# Nanobody variants against S-adenosylmethionine tRNA ribosyltransferase

The target was a bacterial S-adenosylmethionine tRNA ribosyltransferase.

Target sequence: MDGGARLEQAIGELLDLRRPGTTICPSEAARRVDPAEWRELMPAARAAAGRLAAAGQVEVTQGGVVVDVATARGPVRIRRPEG

Starting nanobody, numbered sequentially along the chain: EVQLVESGGGLVQPGGSLRLSCAASGFDFRFSAMYWVRQAPGKGLEWVATILWFTGATYYVDSVKGRFTISRDNAKKSLYLQMNSLRAEDTAVYYCARADSGDFEESLRNPRIDYRGQGTLVTVSS

Folding the sequences together gives this model.
Amino acid sequence: MDGGARLEQAIGELLDLRRPGTTICPSEAARRVDPAEWRELMPAARAAAGRLAAAGQVEVTQGGVVVDVATARGPVRIRRPEG
Amino acid sequence: EVQLVESGGGLVQPGGSLRLSCAASGFDFRFSAMYWVRQAPGKGLEWVATILWFTGATYYVDSVKGRFTISRDNAKKSLYLQMNSLRAEDTAVYYCARADSGDFEESLRNPRIDYRGQGTLVTVSS
């Protein structure tokens, strides 16, 4: 199974459950996929968020500002796209 | 402004089928969980079905499981309810709805409706 695809799915499952305007972090998706070894999934979870953002399916933010996860430094948040 | 317009209701005999439609506008339908709720004569609103926006997962009140199917078409900004094997107790005004919900369990079975349409009447009667 493609671990990146599973992480994309996990991001979507978590966002399905959140009200508009709330966010998740990539570690929540990683933990949903593998609670025991989620830290090893963090680079892949961040990359999955980037692919979803490039497809227009989520937004990645820092301090409430949309950023490119590929160039952003430090923790990011993931949210449904604001209309 | 947000608008939801239901259609497809009517008079049908028990065991019959109807397909309800809902046209949505004024918000990004692609990123909203959508709901059908109904109100039988003299009763309060009852949650019927939910479809999520990202995964497309669906959930139903127990009384309609196996008989009703919720679906969506994001390109047409439309929500649907296929109702089969209709029963007299399904008689109600059916509303297409959007909710601003908290956690997962509140979102599924007790949506906090922020918008709904005018409704479409379904009467199941001999």

Every structure and binding outcome here was computed rather than measured.

## The aromatics of CDR2 and CDR1

The first step, F54L, made the binder worse at holding the target, according to the prediction. In CDR2, F54 had rested against target G12, L52 and Q57, its backbone hydrogen-bonded to target D16. Leucine gave no reliable pose, suggesting that hydrophobicity alone could not replace the ring.

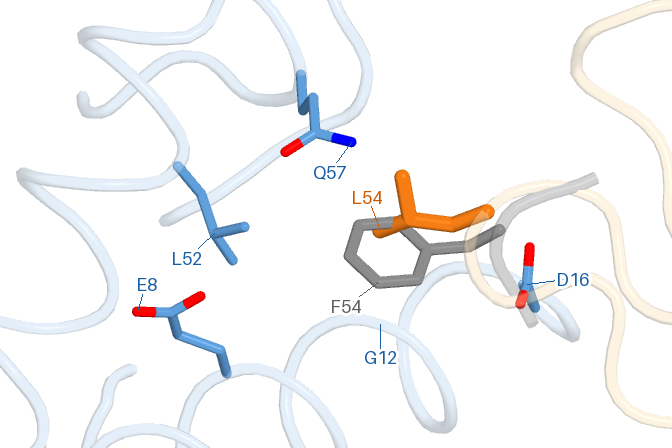
F54L near target G12, D16, L52 and Q57, with the old side chain gray, the new one orange and target residues blue. These views use one predicted model apiece and draw its polar contacts as dashes; a bond that most other predictions lack is treated as absent in the text.

Predicted binding for F31N seemed weaker than for the starting design. This CDR1 phenylalanine had lain against target P81, with a backbone hydrogen bond to target R80. The variant could not be placed confidently; perhaps a small amide suited proline's nonpolar ring poorly.

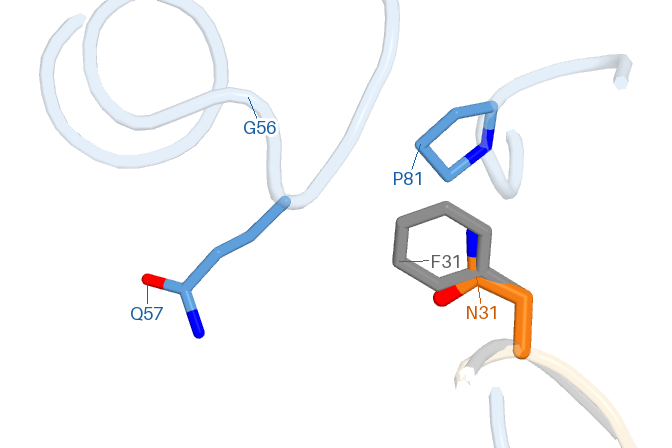
F31N, laid onto the earlier pose, with target G56, Q57 and P81.

## CDR3 beside the target loop

Modelled affinity after G102M was reduced. Binder G102 had only grazed target L17, R18 and R19, and with methionine the docking was uncertain.

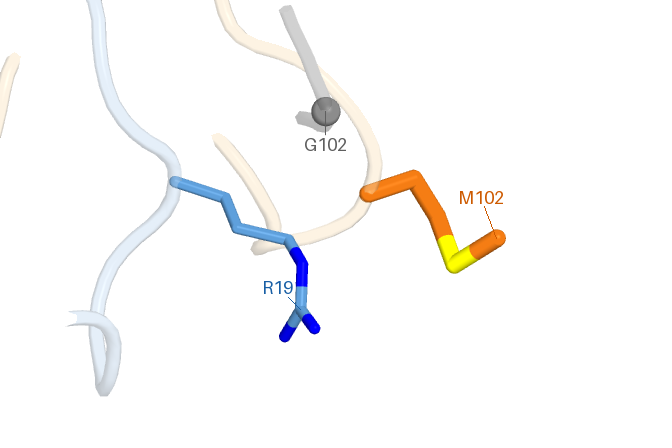
G102M beside target R19.

After G102D, predicted affinity was also lower, again without a dependable pose. Since both greasy and charged replacements lost, this position probably needed glycine's small size or backbone freedom. The starting design stayed ahead.

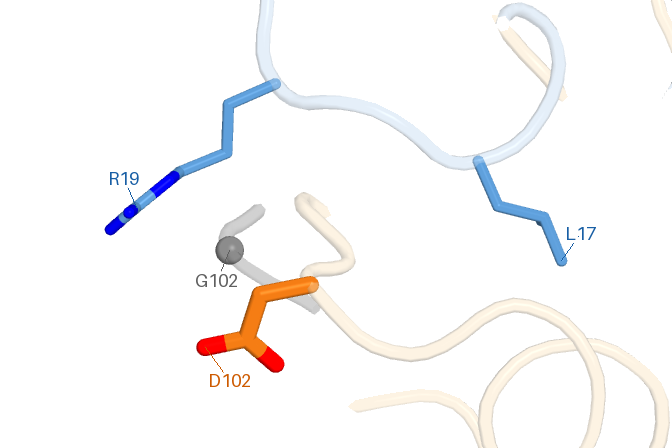
G102D with target L17 and R19.

## Around target D16

The variant combining D28N and A33H was a far stronger predicted binder and became the best design so far. Neither CDR1 position had made a steady contact before. Now H33 lay against target D16 and hydrogen-bonded to its backbone, while N28 brushed target E82 and G83. Binder W53 gave up its contacts with target D16 and reached target P81. Histidine's reach and polar ring offered a plausible explanation, but this step did not separate the two changes.

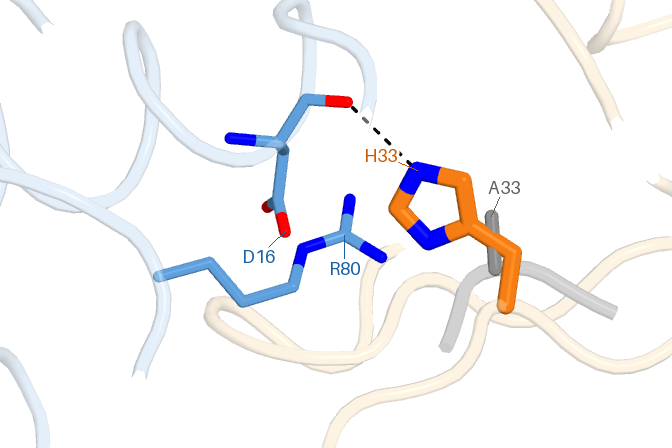
A33H with target D16 and R80.

Carrying F54H, the modelled complex appeared far less stable than the best design so far. F54 had still covered target G12 and L52, and histidine left the binding mode unresolved. Its polar ring was presumably a poor match for that nonpolar helical surface.

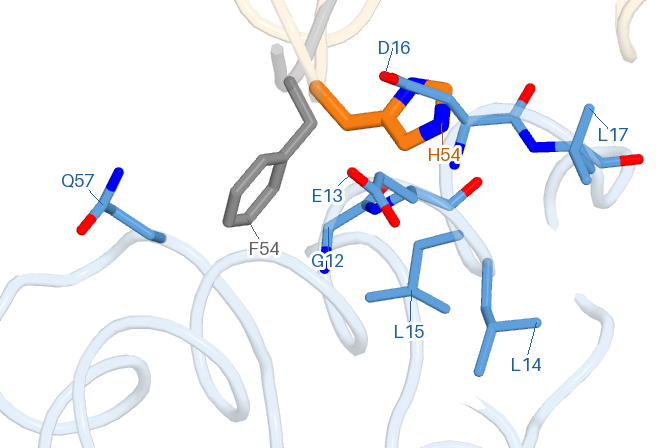
F54H, laid onto the earlier pose, with target G12 through L17 and Q57.

According to the prediction, W53A made the binder much worse at holding the target. The tryptophan had spanned target L15, R80 and P81, linking a helix to the C-terminal loop. No trustworthy pose emerged with alanine, whose methyl group was unlikely to cover that distance.

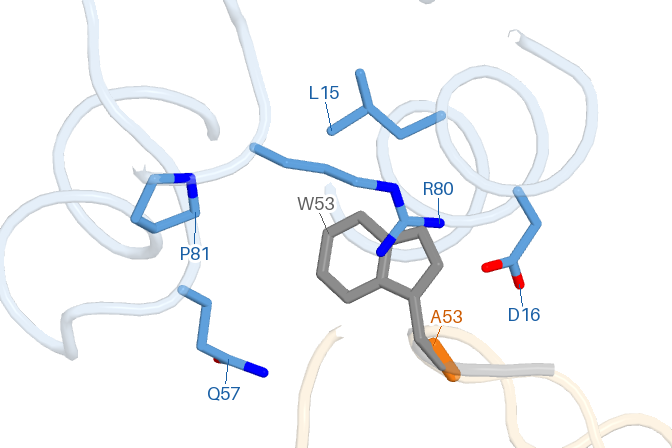
W53A with target L15, D16, R80 and P81.

## CDR3 along target L17, R19 and R80

Computed binding for F104M seemed about level with the best design so far, and the change was not kept. Methionine leaned on target L17 as phenylalanine had, although the main-chain hydrogen bond to that residue disappeared. The ring itself was apparently dispensable.

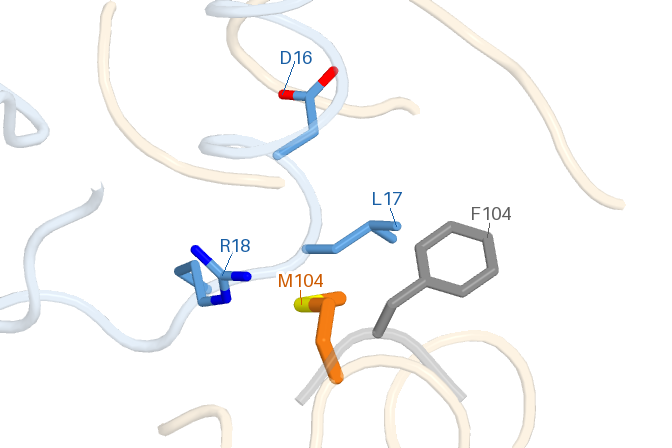
F104M with target D16, L17 and R18.

Predicted affinity improved with F104G, which was carried forward. Glycine surrendered the packing against target L17 but kept the main-chain hydrogen bond. Next door, binder D103 now settled against target R19 and hydrogen-bonded to its backbone. A more flexible CDR3 may have allowed that closer fit, so the benefit could have come through a neighbour.

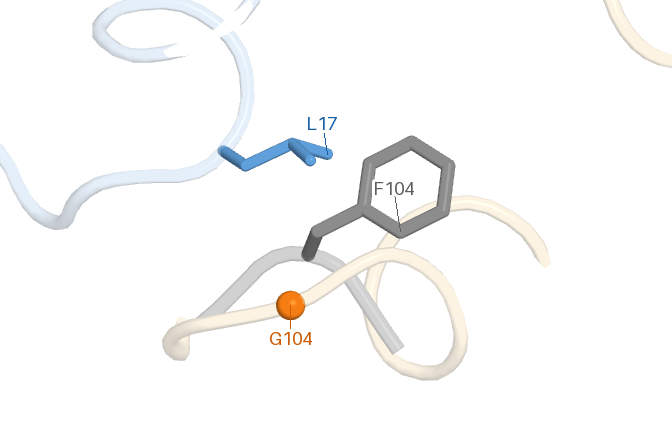
F104G beside target L17.

After S101D, computed affinity was higher, and this change was kept too. Serine had scarcely reached target R19, whereas aspartate formed a salt bridge with target R80. A carboxylate was a natural partner for this arginine-rich surface, and the charge pairing probably explained the gain.

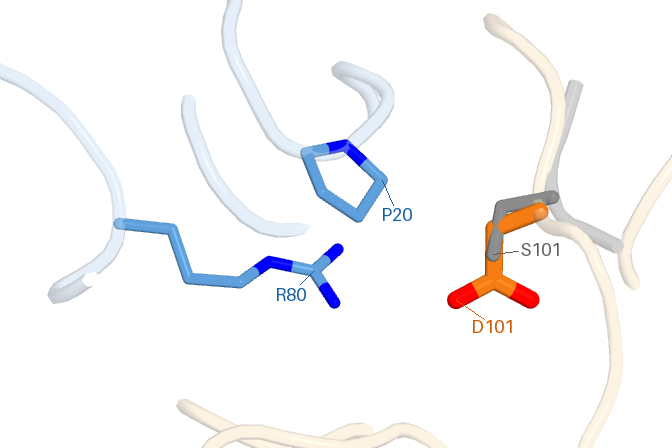
S101D with target P20 and R80.

With S32Y and D101G together, the variant was a far weaker predicted binder than the best design so far. Tyrosine, like serine, only skimmed target R80. G101 lost the salt bridge and merely brushed target R19 and P20. Binder N28 traded a hydrogen bond it had by then formed to the backbone of target E82 for contact with target G83, and binder L108 reached target L17. Losing the salt bridge was a likely cost, though the tyrosine could have contributed.

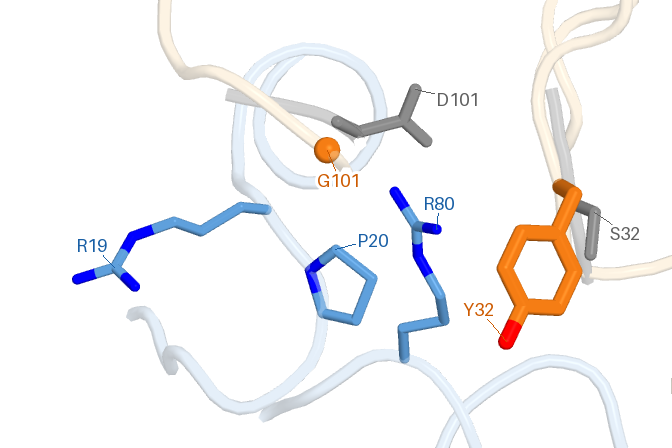
D101G and S32Y with target R19, P20 and R80.

## Binder positions 54 and 33 against the target helices

Carrying F54R, the predicted complex appeared far less stable than the best design so far and had no well-defined pose. A flexible, charged side chain probably suited the patch at target G12 and L52 much less than the flat phenyl ring had.

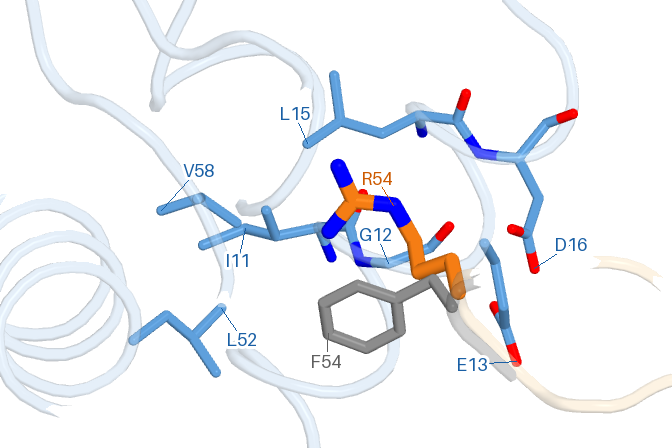
F54R, laid onto the earlier pose, with target G12, L15, D16, L52 and V58.

H33N made the binder worse at holding the target in the model. Histidine's packing and hydrogen bond at target D16 gave way to glancing contact with target D16 and R80. Asparagine can mimic some of histidine's hydrogen bonding, but here it seemed too short.

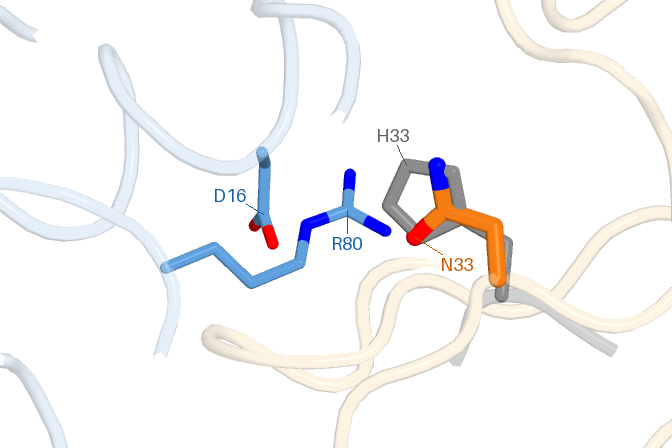
H33N with target D16 and R80.

Expected binding for F54I was far below that of the best design so far. Isoleucine touched target G12 and D16 and retained the backbone hydrogen bond, but no longer reached target L52. Binder T55 gained contact with target G12, while binder N28 lost its bond to target E82. The branched side chain apparently could not bridge the helical surface as the ring had.

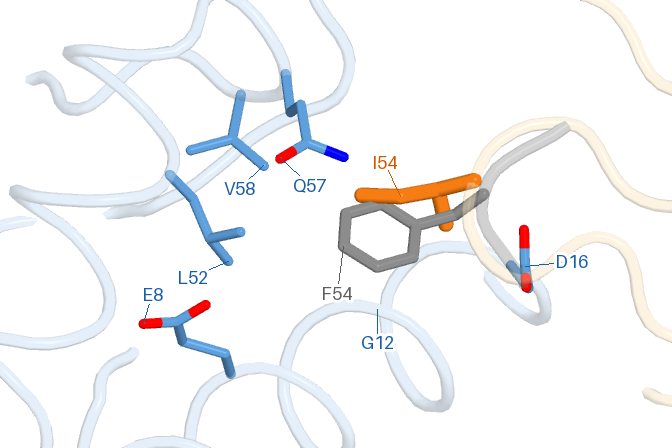
F54I with target G12, D16, L52 and Q57.

Predicted affinity after H33S was sharply reduced. Serine lost the hold on target D16 and only grazed target R80. The bond from binder N28 to target E82 and the salt bridge from binder D101 to target R80 also went, although binder L108 met target L17. Histidine may therefore have helped position the surrounding loops.

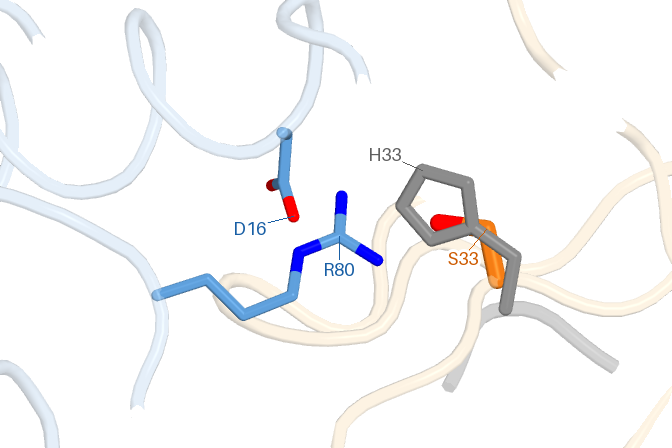
H33S with target D16 and R80.

After F54Y, modelled affinity was much lower. Tyrosine preserved the contact with target G12 and the backbone bond to target D16, but lost target L52. The only addition was a hydroxyl, which suggested that the site tolerated little extra length or polarity at the ring's tip.

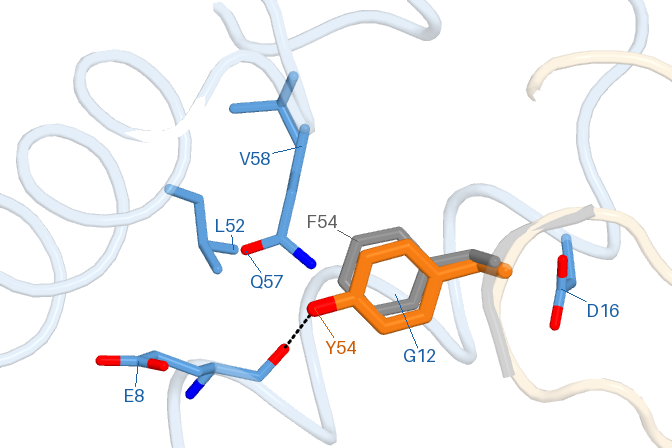
F54Y with target G12, D16, L52 and Q57.

## The target's helix end and adjoining loop

The D103Y variant was predicted to be a far weaker binder than the best design so far. In that design, D103 had a salt bridge to target R19 as well as its packing and its hydrogen bond to the backbone. Tyrosine lay against target R18 and R19 without those polar links, and binder D101 lost its salt bridge to target R80. Aromatic contact seemed a poor exchange for complementary charge.

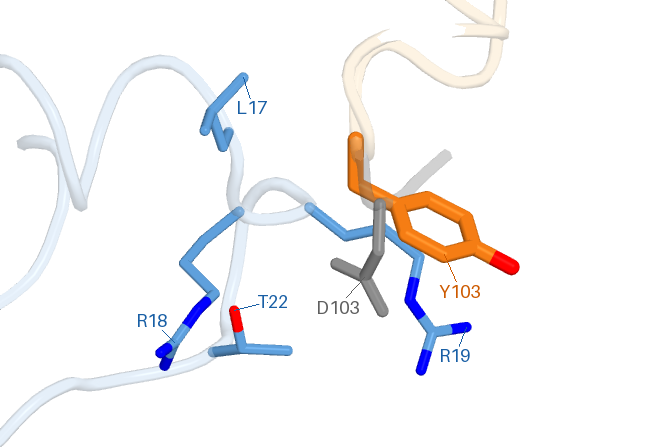
D103Y with target L17, R18, R19 and T22.

Carrying H33Y, the computed complex appeared far less stable than the best design so far. Where histidine had fitted against target D16, tyrosine yielded no convincing pose. It may have been too large, just as asparagine and serine seemed too small.

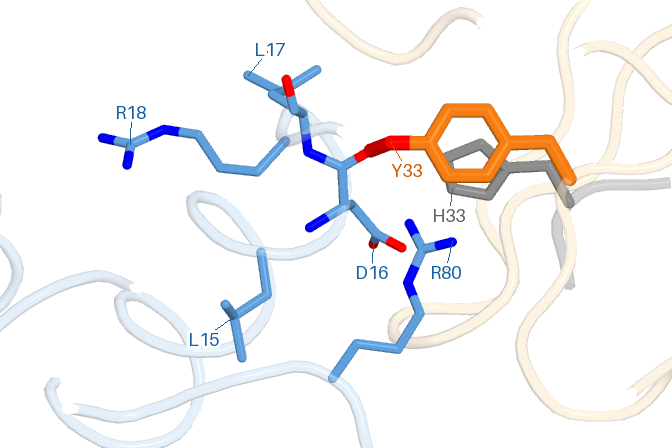
H33Y with target L15 through R18 and R80.

## The whole interface

The best design overall carried D28N, A33H, S101D and F104G. It ranked far above the start in predicted binding, and its interface was modelled with confidence.

Final sequence: EVQLVESGGGLVQPGGSLRLSCAASGFNFRFSHMYWVRQAPGKGLEWVATILWFTGATYYVDSVKGRFTISRDNAKKSLYLQMNSLRAEDTAVYYCARADDGDGEESLRNPRIDYRGQGTLVTVSS

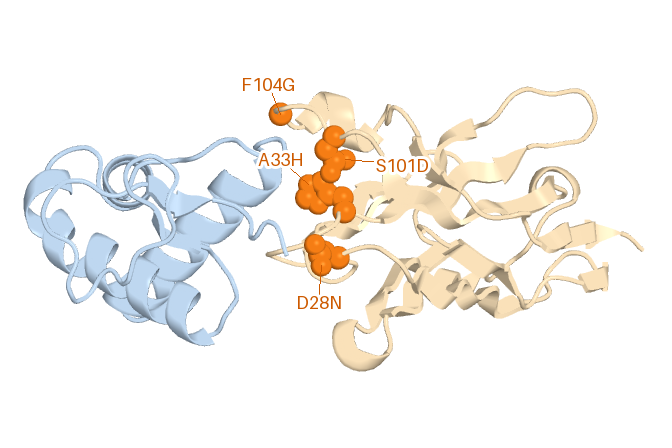
The final complex, with the target pale blue, the binder pale orange and side chains that differ from the start as orange spheres.

The predictions favored a binder that surrounded target D16, using H33, L52, T55 and the backbone of F54. Histidine at 33 outranked both smaller polar residues and tyrosine. Around that centre they favored aromatics: F31 against target R80 and P81, W53 across target L15, R80 and P81, and phenylalanine at 54 against target G12 and L52. Binder N28 bonded to the backbone of target E82, though its own contribution was never isolated.

In CDR3, the predictions favored aspartates at 101 and 103, facing target R80 and R19 respectively, alternating with glycines at 102 and 104. They argued against removing those charges, adding side chains at those glycines, shrinking F31 or W53, or replacing F54 with an aliphatic, polar or charged residue, even one as similar as tyrosine.